Biochemist: How does a small protein grip an exposed strand edge beside a surface mixing acidic and greasy side chains? That is the problem posed by this metal-sulfur cluster assembly factor from an Alphaproteobacteria bacterium.

The target sequence is MTLRDRISALFTSAAPVSPLYEAEGLAGEVLRALGRVIDPELELDIVSLGLVRGLAVQDGVVELRMTLTTPGCPVADQLIGEATEVLEALGYEARLTLELDPPWTPGHISEEGRRRLGAPRG

The starting minibinder is QSHKIKRRYLRLKKKGETEEMEIIADEDGIKFKFIKPNKDSPLYKRMLRILDSFIKRYLERRLQ

In silico complex, binder last:
């Protein structure tokens, strides 16, 4: 059973669809763009997974605080590179902080993320 | 017209320990600067793996 299968089993009931995010302005634009960064183990974006712990946009700089679902996994380190590239494609200088504690838990997954993990594959 | 220099900061934090790196990339090259590294720290070793990922991505773009 894969990690995705184990997490998905926790959220097997259908739930209403919620917007991925509703932030406005520059922070909202950045958050929506970060929705393109996909965790390869769970096949969900880092925003829905609750990996974004903080975000500030000021003077052409984005300060992003994030974590990882599996901090020891080398593939997860590539997510930092992908997030950086997303921010730069929007024209920002990227300042990333990877916070390895407290550890990520499945409880950090958004309502939309839970729904996607519980949906039949189609 | 000159190409924009991309400056990136990466900080790793775990339980009071911090490792920091500045990365400067443009069409002329990629440069890395560790800020007060602790080479015996697991965070330093993690930073080296992340650096490898950045280098691979940089090289892939130049080959396109």
């Amino acid at each position: 059973m894969t990690l995705r299968d184990r997490i998905s089993a926790l959220f097997t009931s259908a739930a209403p669809v919620s917007p991925l995010y509703e932030a406005e302005g520059l922070a909202g634009e950045v958050l929506r763009a970060l929705g393109r960064v996909i965790d390869p183990e769970l096949e969900l974006d880092i925003v829905s997974l609750g990996l974004v712990r903080g975000l500030a946009v000021q003077d052409g700089v984005v300060e992003l605080r994030m974590t990882l679902t599996t901090p020891g996994c080398p593939v997860a380190d590539q997510l930092i590179g992908e997030a950086t590239e997303v921010l730069e494609a929007l024209g920002y200088e990227a300042r990333l902080t990877l916070e390895l504690d407290p550890p990520w838990t499945p409880g950090h997954i958004s309502e939309e993320g839970r729904r996607r993990l519980g949906a039949p594959r189609g | 017209q000159s190409h924009k220099i991309k400056r990136r900061y990466l900080r790793l934090k775990k339980k009071g320990e911090t490792e920091e790196m500045e990365i400067i990339a443009d069409e002329d090259g990629i440069k890395f600067k560790f800020i007060k590294p602790n080479k015996d720290s697991p965070l330093y070793k993690r930073m080296l793996r992340i650096l490898d990922s950045f280098i691979k991505r940089y090289l892939e773009r130049r080959l396109q």

Structural biologist: All the structures and binding effects here are inferred by computation, not observed. The binder's first strand pairs with the target's strand from A94 to L100, while its helix lies against the target's helix around D77 to E85. Every swap is in the binder, and residues numbered above 64 belong to the target.

Biochemist: The start is our parent sequence. What does R to M at position 8 do?

Structural biologist: Predicted affinity is essentially unchanged, so the parent stays. Methionine keeps this strand position against target T84 but gives up arginine's packing and salt bridge with E88. That ion pair seems dispensable here.

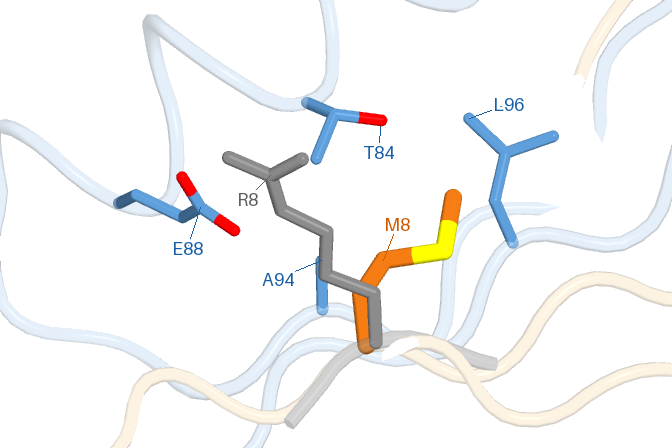
R to M at position 8 near target T84 and E88, with the old side chain gray, the new orange and target residues blue. Each close-up shows one of several predicted models, with close polar atoms joined by dashes; only those that persist from model to model count as bonds in the text.

Biochemist: How about L to I at position 43 with R to M at position 57?

Structural biologist: That is a large predicted loss, with no reliable binding arrangement. In the parent's helix, L43 only grazes target L100, while R57 rests on G81 and E82 and pairs with E85. Methionine cannot supply that charge, but either swap could be responsible.

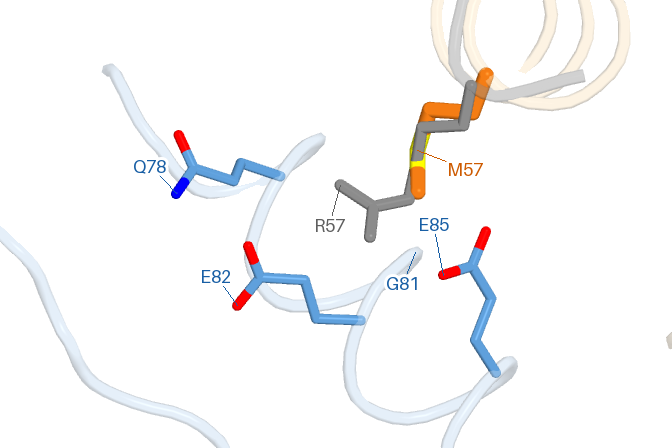
R to M at position 57, with target Q78, G81, E82 and E85.

Biochemist: And L to G at position 43, alone?

Structural biologist: The modelled interaction gets much weaker, and the placement becomes uncertain. Such a slight touch on L100 hardly explains that. Glycine removes the side chain and loosens helices, so the binder's own fold may suffer.

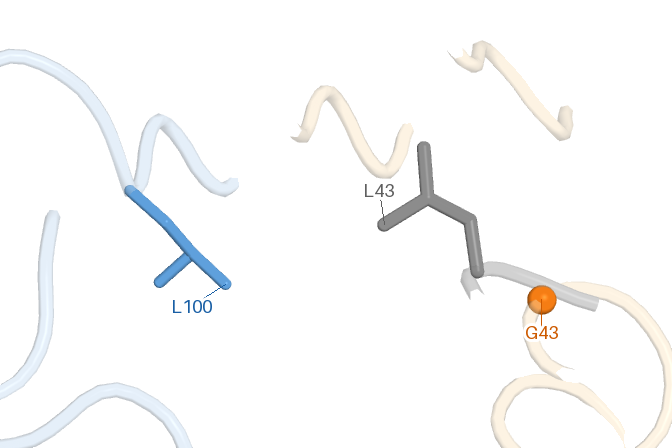
L to G at position 43, beside target L100.

Biochemist: Take R to E at position 7 with Y to R at position 9.

Structural biologist: This mutant comes out far behind in the prediction, without a dependable pose. Parent R7 lies against target E93, and Y9 against R95 while bonding through its backbone to A94 and L96. Each swap would put like charges together, a plausible cause.

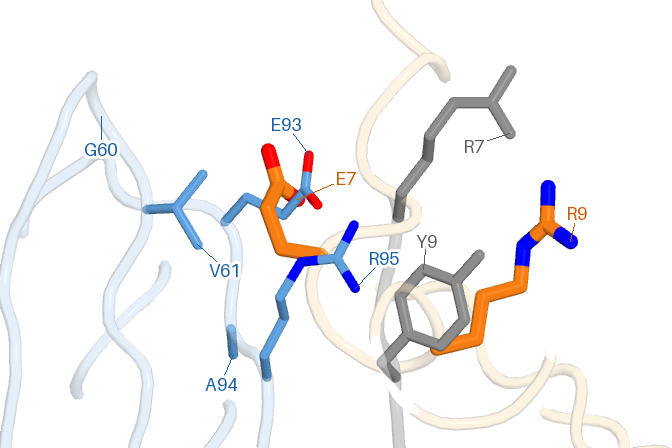
R to E at position 7 and Y to R at position 9, overlaid on the parent's pose near target E93, A94 and R95.

Biochemist: What happens with R to F at position 11?

Structural biologist: Predicted affinity is much lower, and no clear docking emerges. R11 makes backbone hydrogen bonds with target L96 and L98, and both touches and hydrogen-bonds to T97. A rigid aromatic ring may fit poorly there.

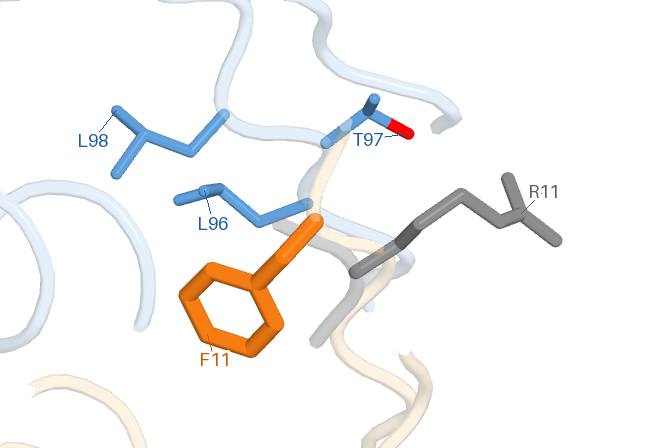
R to F at position 11, with target L96, T97 and L98.

Biochemist: And R to M at position 46, in the helix?

Structural biologist: The modelled interface improves greatly, making this the parent sequence. Arginine offers a hydrogen bond to target P71's backbone and a salt bridge to D77; methionine instead settles against L98. Binder S53 also meets D77, while R57 leaves E82. Covering a greasy patch probably pays better than holding a charge beside it.

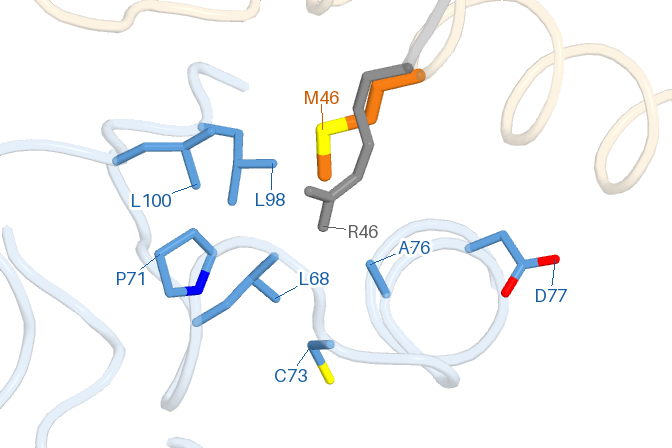
R to M at position 46, among target P71, D77, L98 and L100.

Biochemist: What about L to K at position 43?

Structural biologist: The prediction shows a steep loss and cannot place the binder reliably. Lysine favors helices, so helix propensity alone seems insufficient. Leucine's shape and greasiness may support the fold, beyond its faint contact with L100.

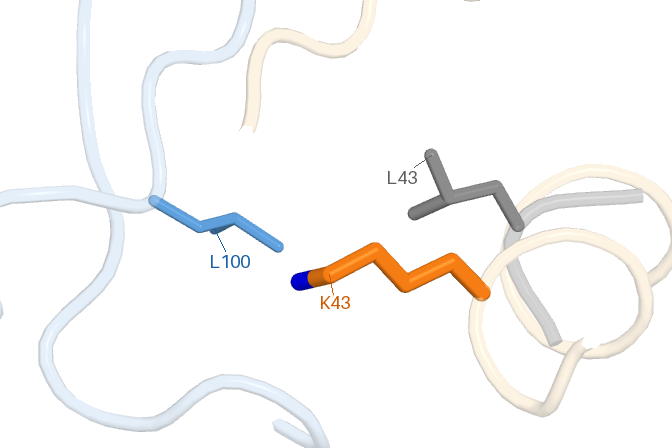
L to K at position 43, beside target L100.

Biochemist: Suppose we pair L to I at position 12 with D to K at position 40.

Structural biologist: Predicted affinity is higher, and both swaps enter the parent. Leucine contacts target L98; isoleucine, well suited to strands, reaches L100 too. Loop position 40 makes no lasting target contact either way. The wider hydrophobic contact may help, but neither swap is isolated.

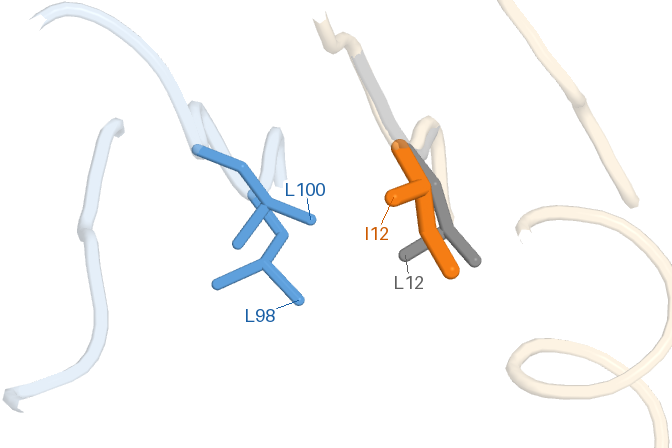
L to I at position 12, with target L98 and L100.

Biochemist: How does K to A at position 13 fare with F to R at position 54?

Structural biologist: It falls far behind in the prediction, with no convincing pose. Parent K13 lies along target T97 and bonds through its backbone to L98 and L100; F54 rests on T84. Shortening one and charging the other could each disrupt packing.

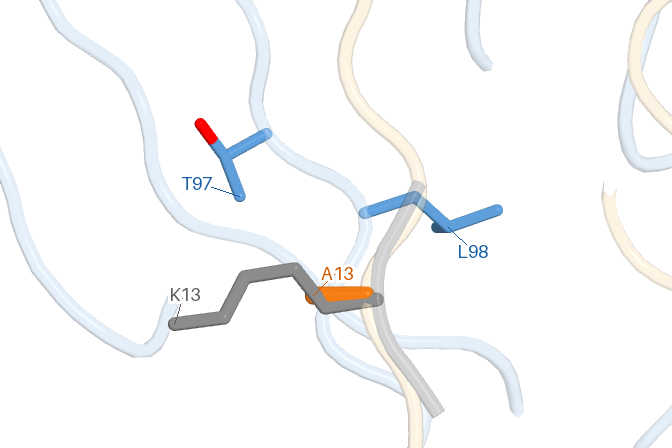
K to A at position 13, near target T97 and L98.

Biochemist: And R to L at both positions 8 and 11?

Structural biologist: The modelled interaction gets weaker. L8 keeps target T84 and trades E88, salt bridge included, for A94. L11 preserves the strand pairing and T97 contact, and binder R7 gains a backbone bond to A94. Since methionine also loses that salt bridge without penalty, these contacts leave the decline unexplained.

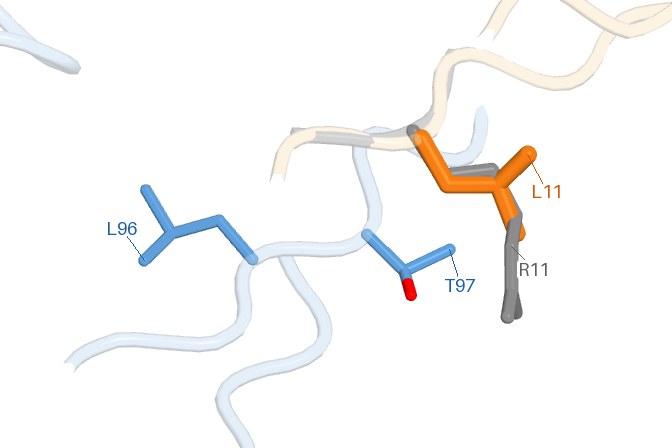
R to L at position 11, with target L96 and T97.

Biochemist: What does K to T at position 13 do by itself?

Structural biologist: Predicted affinity is far lower, and the docking is unresolved. Threonine could in principle make the same backbone bonds, so lysine's long reach along T97, or its charge, probably matters.

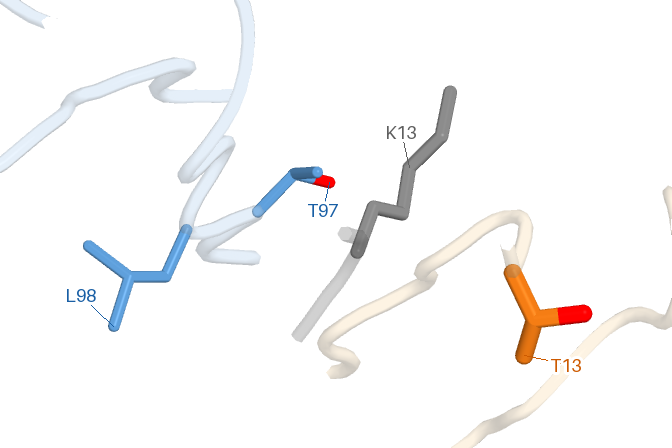
K to T at position 13, overlaid on the parent's pose near target T97 and L98.

Biochemist: Consider L to E at position 10 with K to Q at position 13.

Structural biologist: The modelled interface deteriorates sharply, leaving no trustworthy arrangement. L10 normally sits against target L96, an unwelcoming neighbor for a carboxylate. Glutamine keeps much of lysine's length without its charge, but its effect cannot be separated.

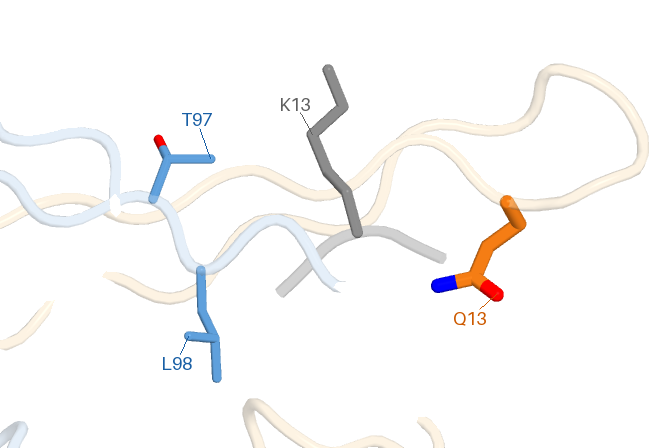
K to Q at position 13, overlaid on the parent's pose near target T97 and L98.

Biochemist: What about K to E at position 6 with R to F at position 57?

Structural biologist: Together they bring a large predicted loss. K6 lies against target E88, where glutamate now puts like charges close. F57 still touches E85 but loses arginine's salt bridge, its G81 contact and its hydrogen bond to Q78's backbone. Both swaps seem ill matched to this acidic surface.

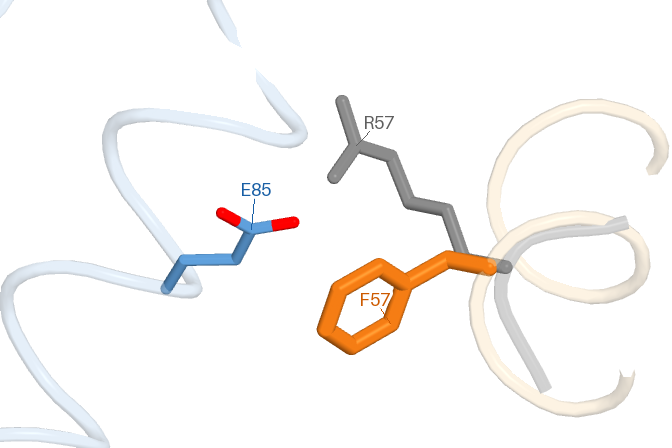
R to F at position 57 near target E85, with the old binder overlaid on the new pose.

Biochemist: And R to A at position 8 with R to Y at position 49?

Structural biologist: This mutant lands far behind in the prediction. Alanine loses target T84 and the E88 salt bridge, only brushing E88 and A94. Binder K6 leaves E88 as R61 pairs with it. Y49 rests on D77, which arginine only skims, and bonds to P74's backbone. Lost bulk at position 8 may outweigh those additions, though tyrosine could also be at fault.

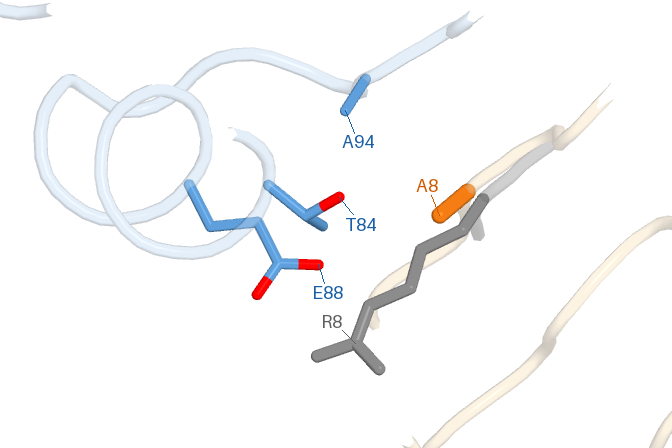
R to A at position 8, with target T84, E88 and A94.

Biochemist: How about I to Y at position 12?

Structural biologist: The modelled interaction becomes far weaker, with no settled pose. Isoleucine fits against target L98 and L100, and tyrosine is probably too bulky for that space.

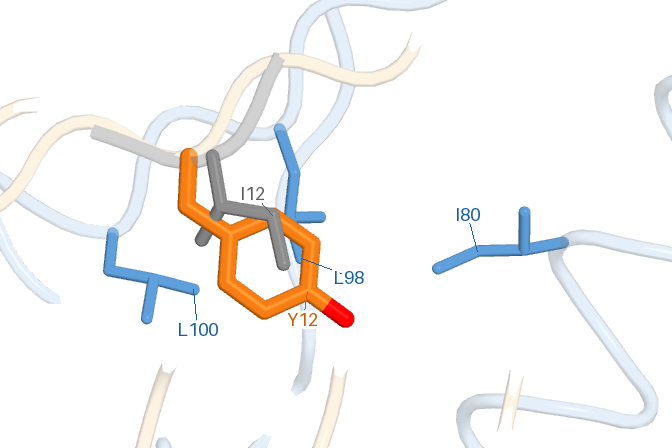
I to Y at position 12, among target I80, L98 and L100.

Biochemist: And A to I at position 25, in the second strand?

Structural biologist: That gives a predicted gain and becomes the parent. Neither residue contacts the target steadily, yet binder F54 shifts from T84 onto I80 and G81, and K6 leaves E88. Isoleucine may firm up the binder's core and so reposition its helix.

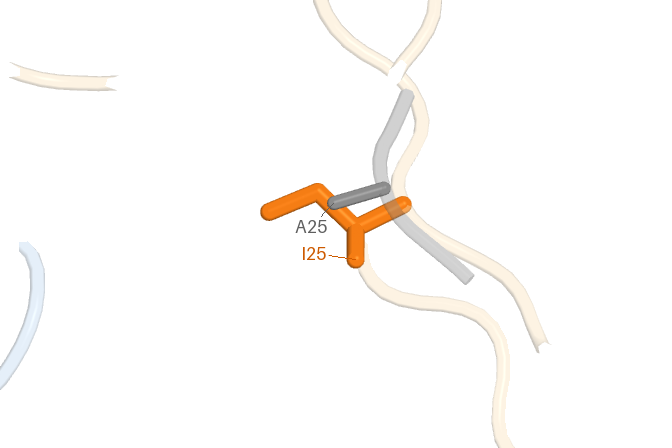
A to I at position 25, with no target residue close enough to draw.

Biochemist: What follows from K to P at position 14?

Structural biologist: Predicted affinity is much lower. Lysine rests on target L100, whereas proline merely skims L100 and D101. Binder I12 loses L100, K15 its bond to D101, and M46 its hold on L98. New contacts with I80, P71 and C73 apparently cannot compensate. Proline's constrained backbone probably distorts the strand's end.

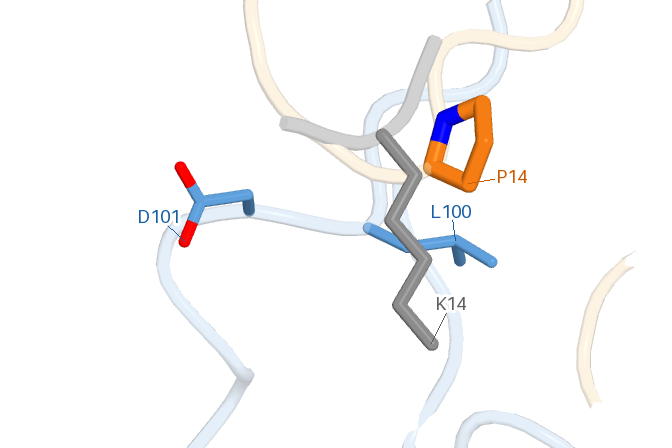
K to P at position 14, with target L100 and D101.

Biochemist: And K to T at position 13 with D to E at position 26?

Structural biologist: Again the predicted loss is large and the placement uncertain. D26, in the second strand, has no stable target contact, and glutamate does not rescue the threonine swap, which removes lysine's reach along T97.

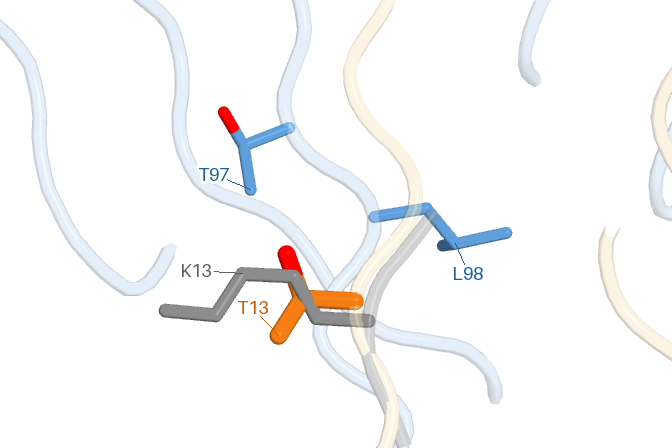
K to T at position 13, overlaid on the parent's pose near target T97 and L98.

Biochemist: Which design leads overall?

Structural biologist: The one carrying I12, I25, K40 and M46. It comes out far ahead of the start in the prediction, with a confidently modelled interface.

Its sequence is QSHKIKRRYLRIKKKGETEEMEIIIDEDGIKFKFIKPNKKSPLYKMMLRILDSFIKRYLERRLQ

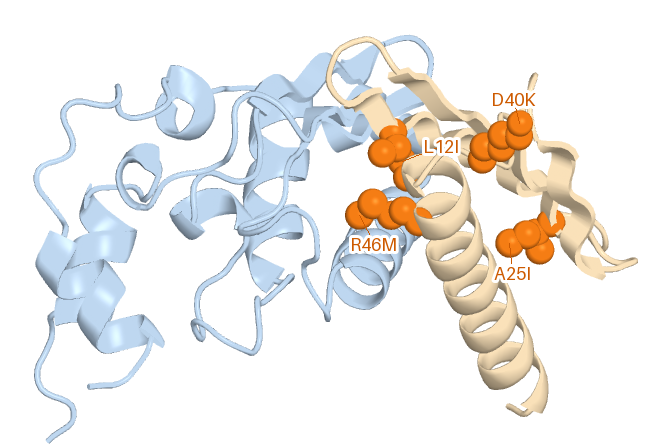
The final complex, with the target pale blue, the binder pale orange and side chains changed from the start as orange spheres.

Biochemist: So what does this target want?

Structural biologist: The predictions favor backbone pairing through binder Y9, R11 and K13, with long, flexible side chains at 11 and 13 beside target T97. They favor aliphatic packing from L10, I12 and M46 against target L96, L98 and L100, with I50 and F54 covering I80. Binder R57 and R61 complement target E85, while position 8 accepts arginine or methionine. L43 and I25 seem to help indirectly, through the fold.

They disfavor aromatic rings at 11 or 12, threonine at 13, proline at 14, and glycine or lysine at 43. Like charges facing target E88, E93 or R95 also look best avoided, though that evidence comes only from paired swaps.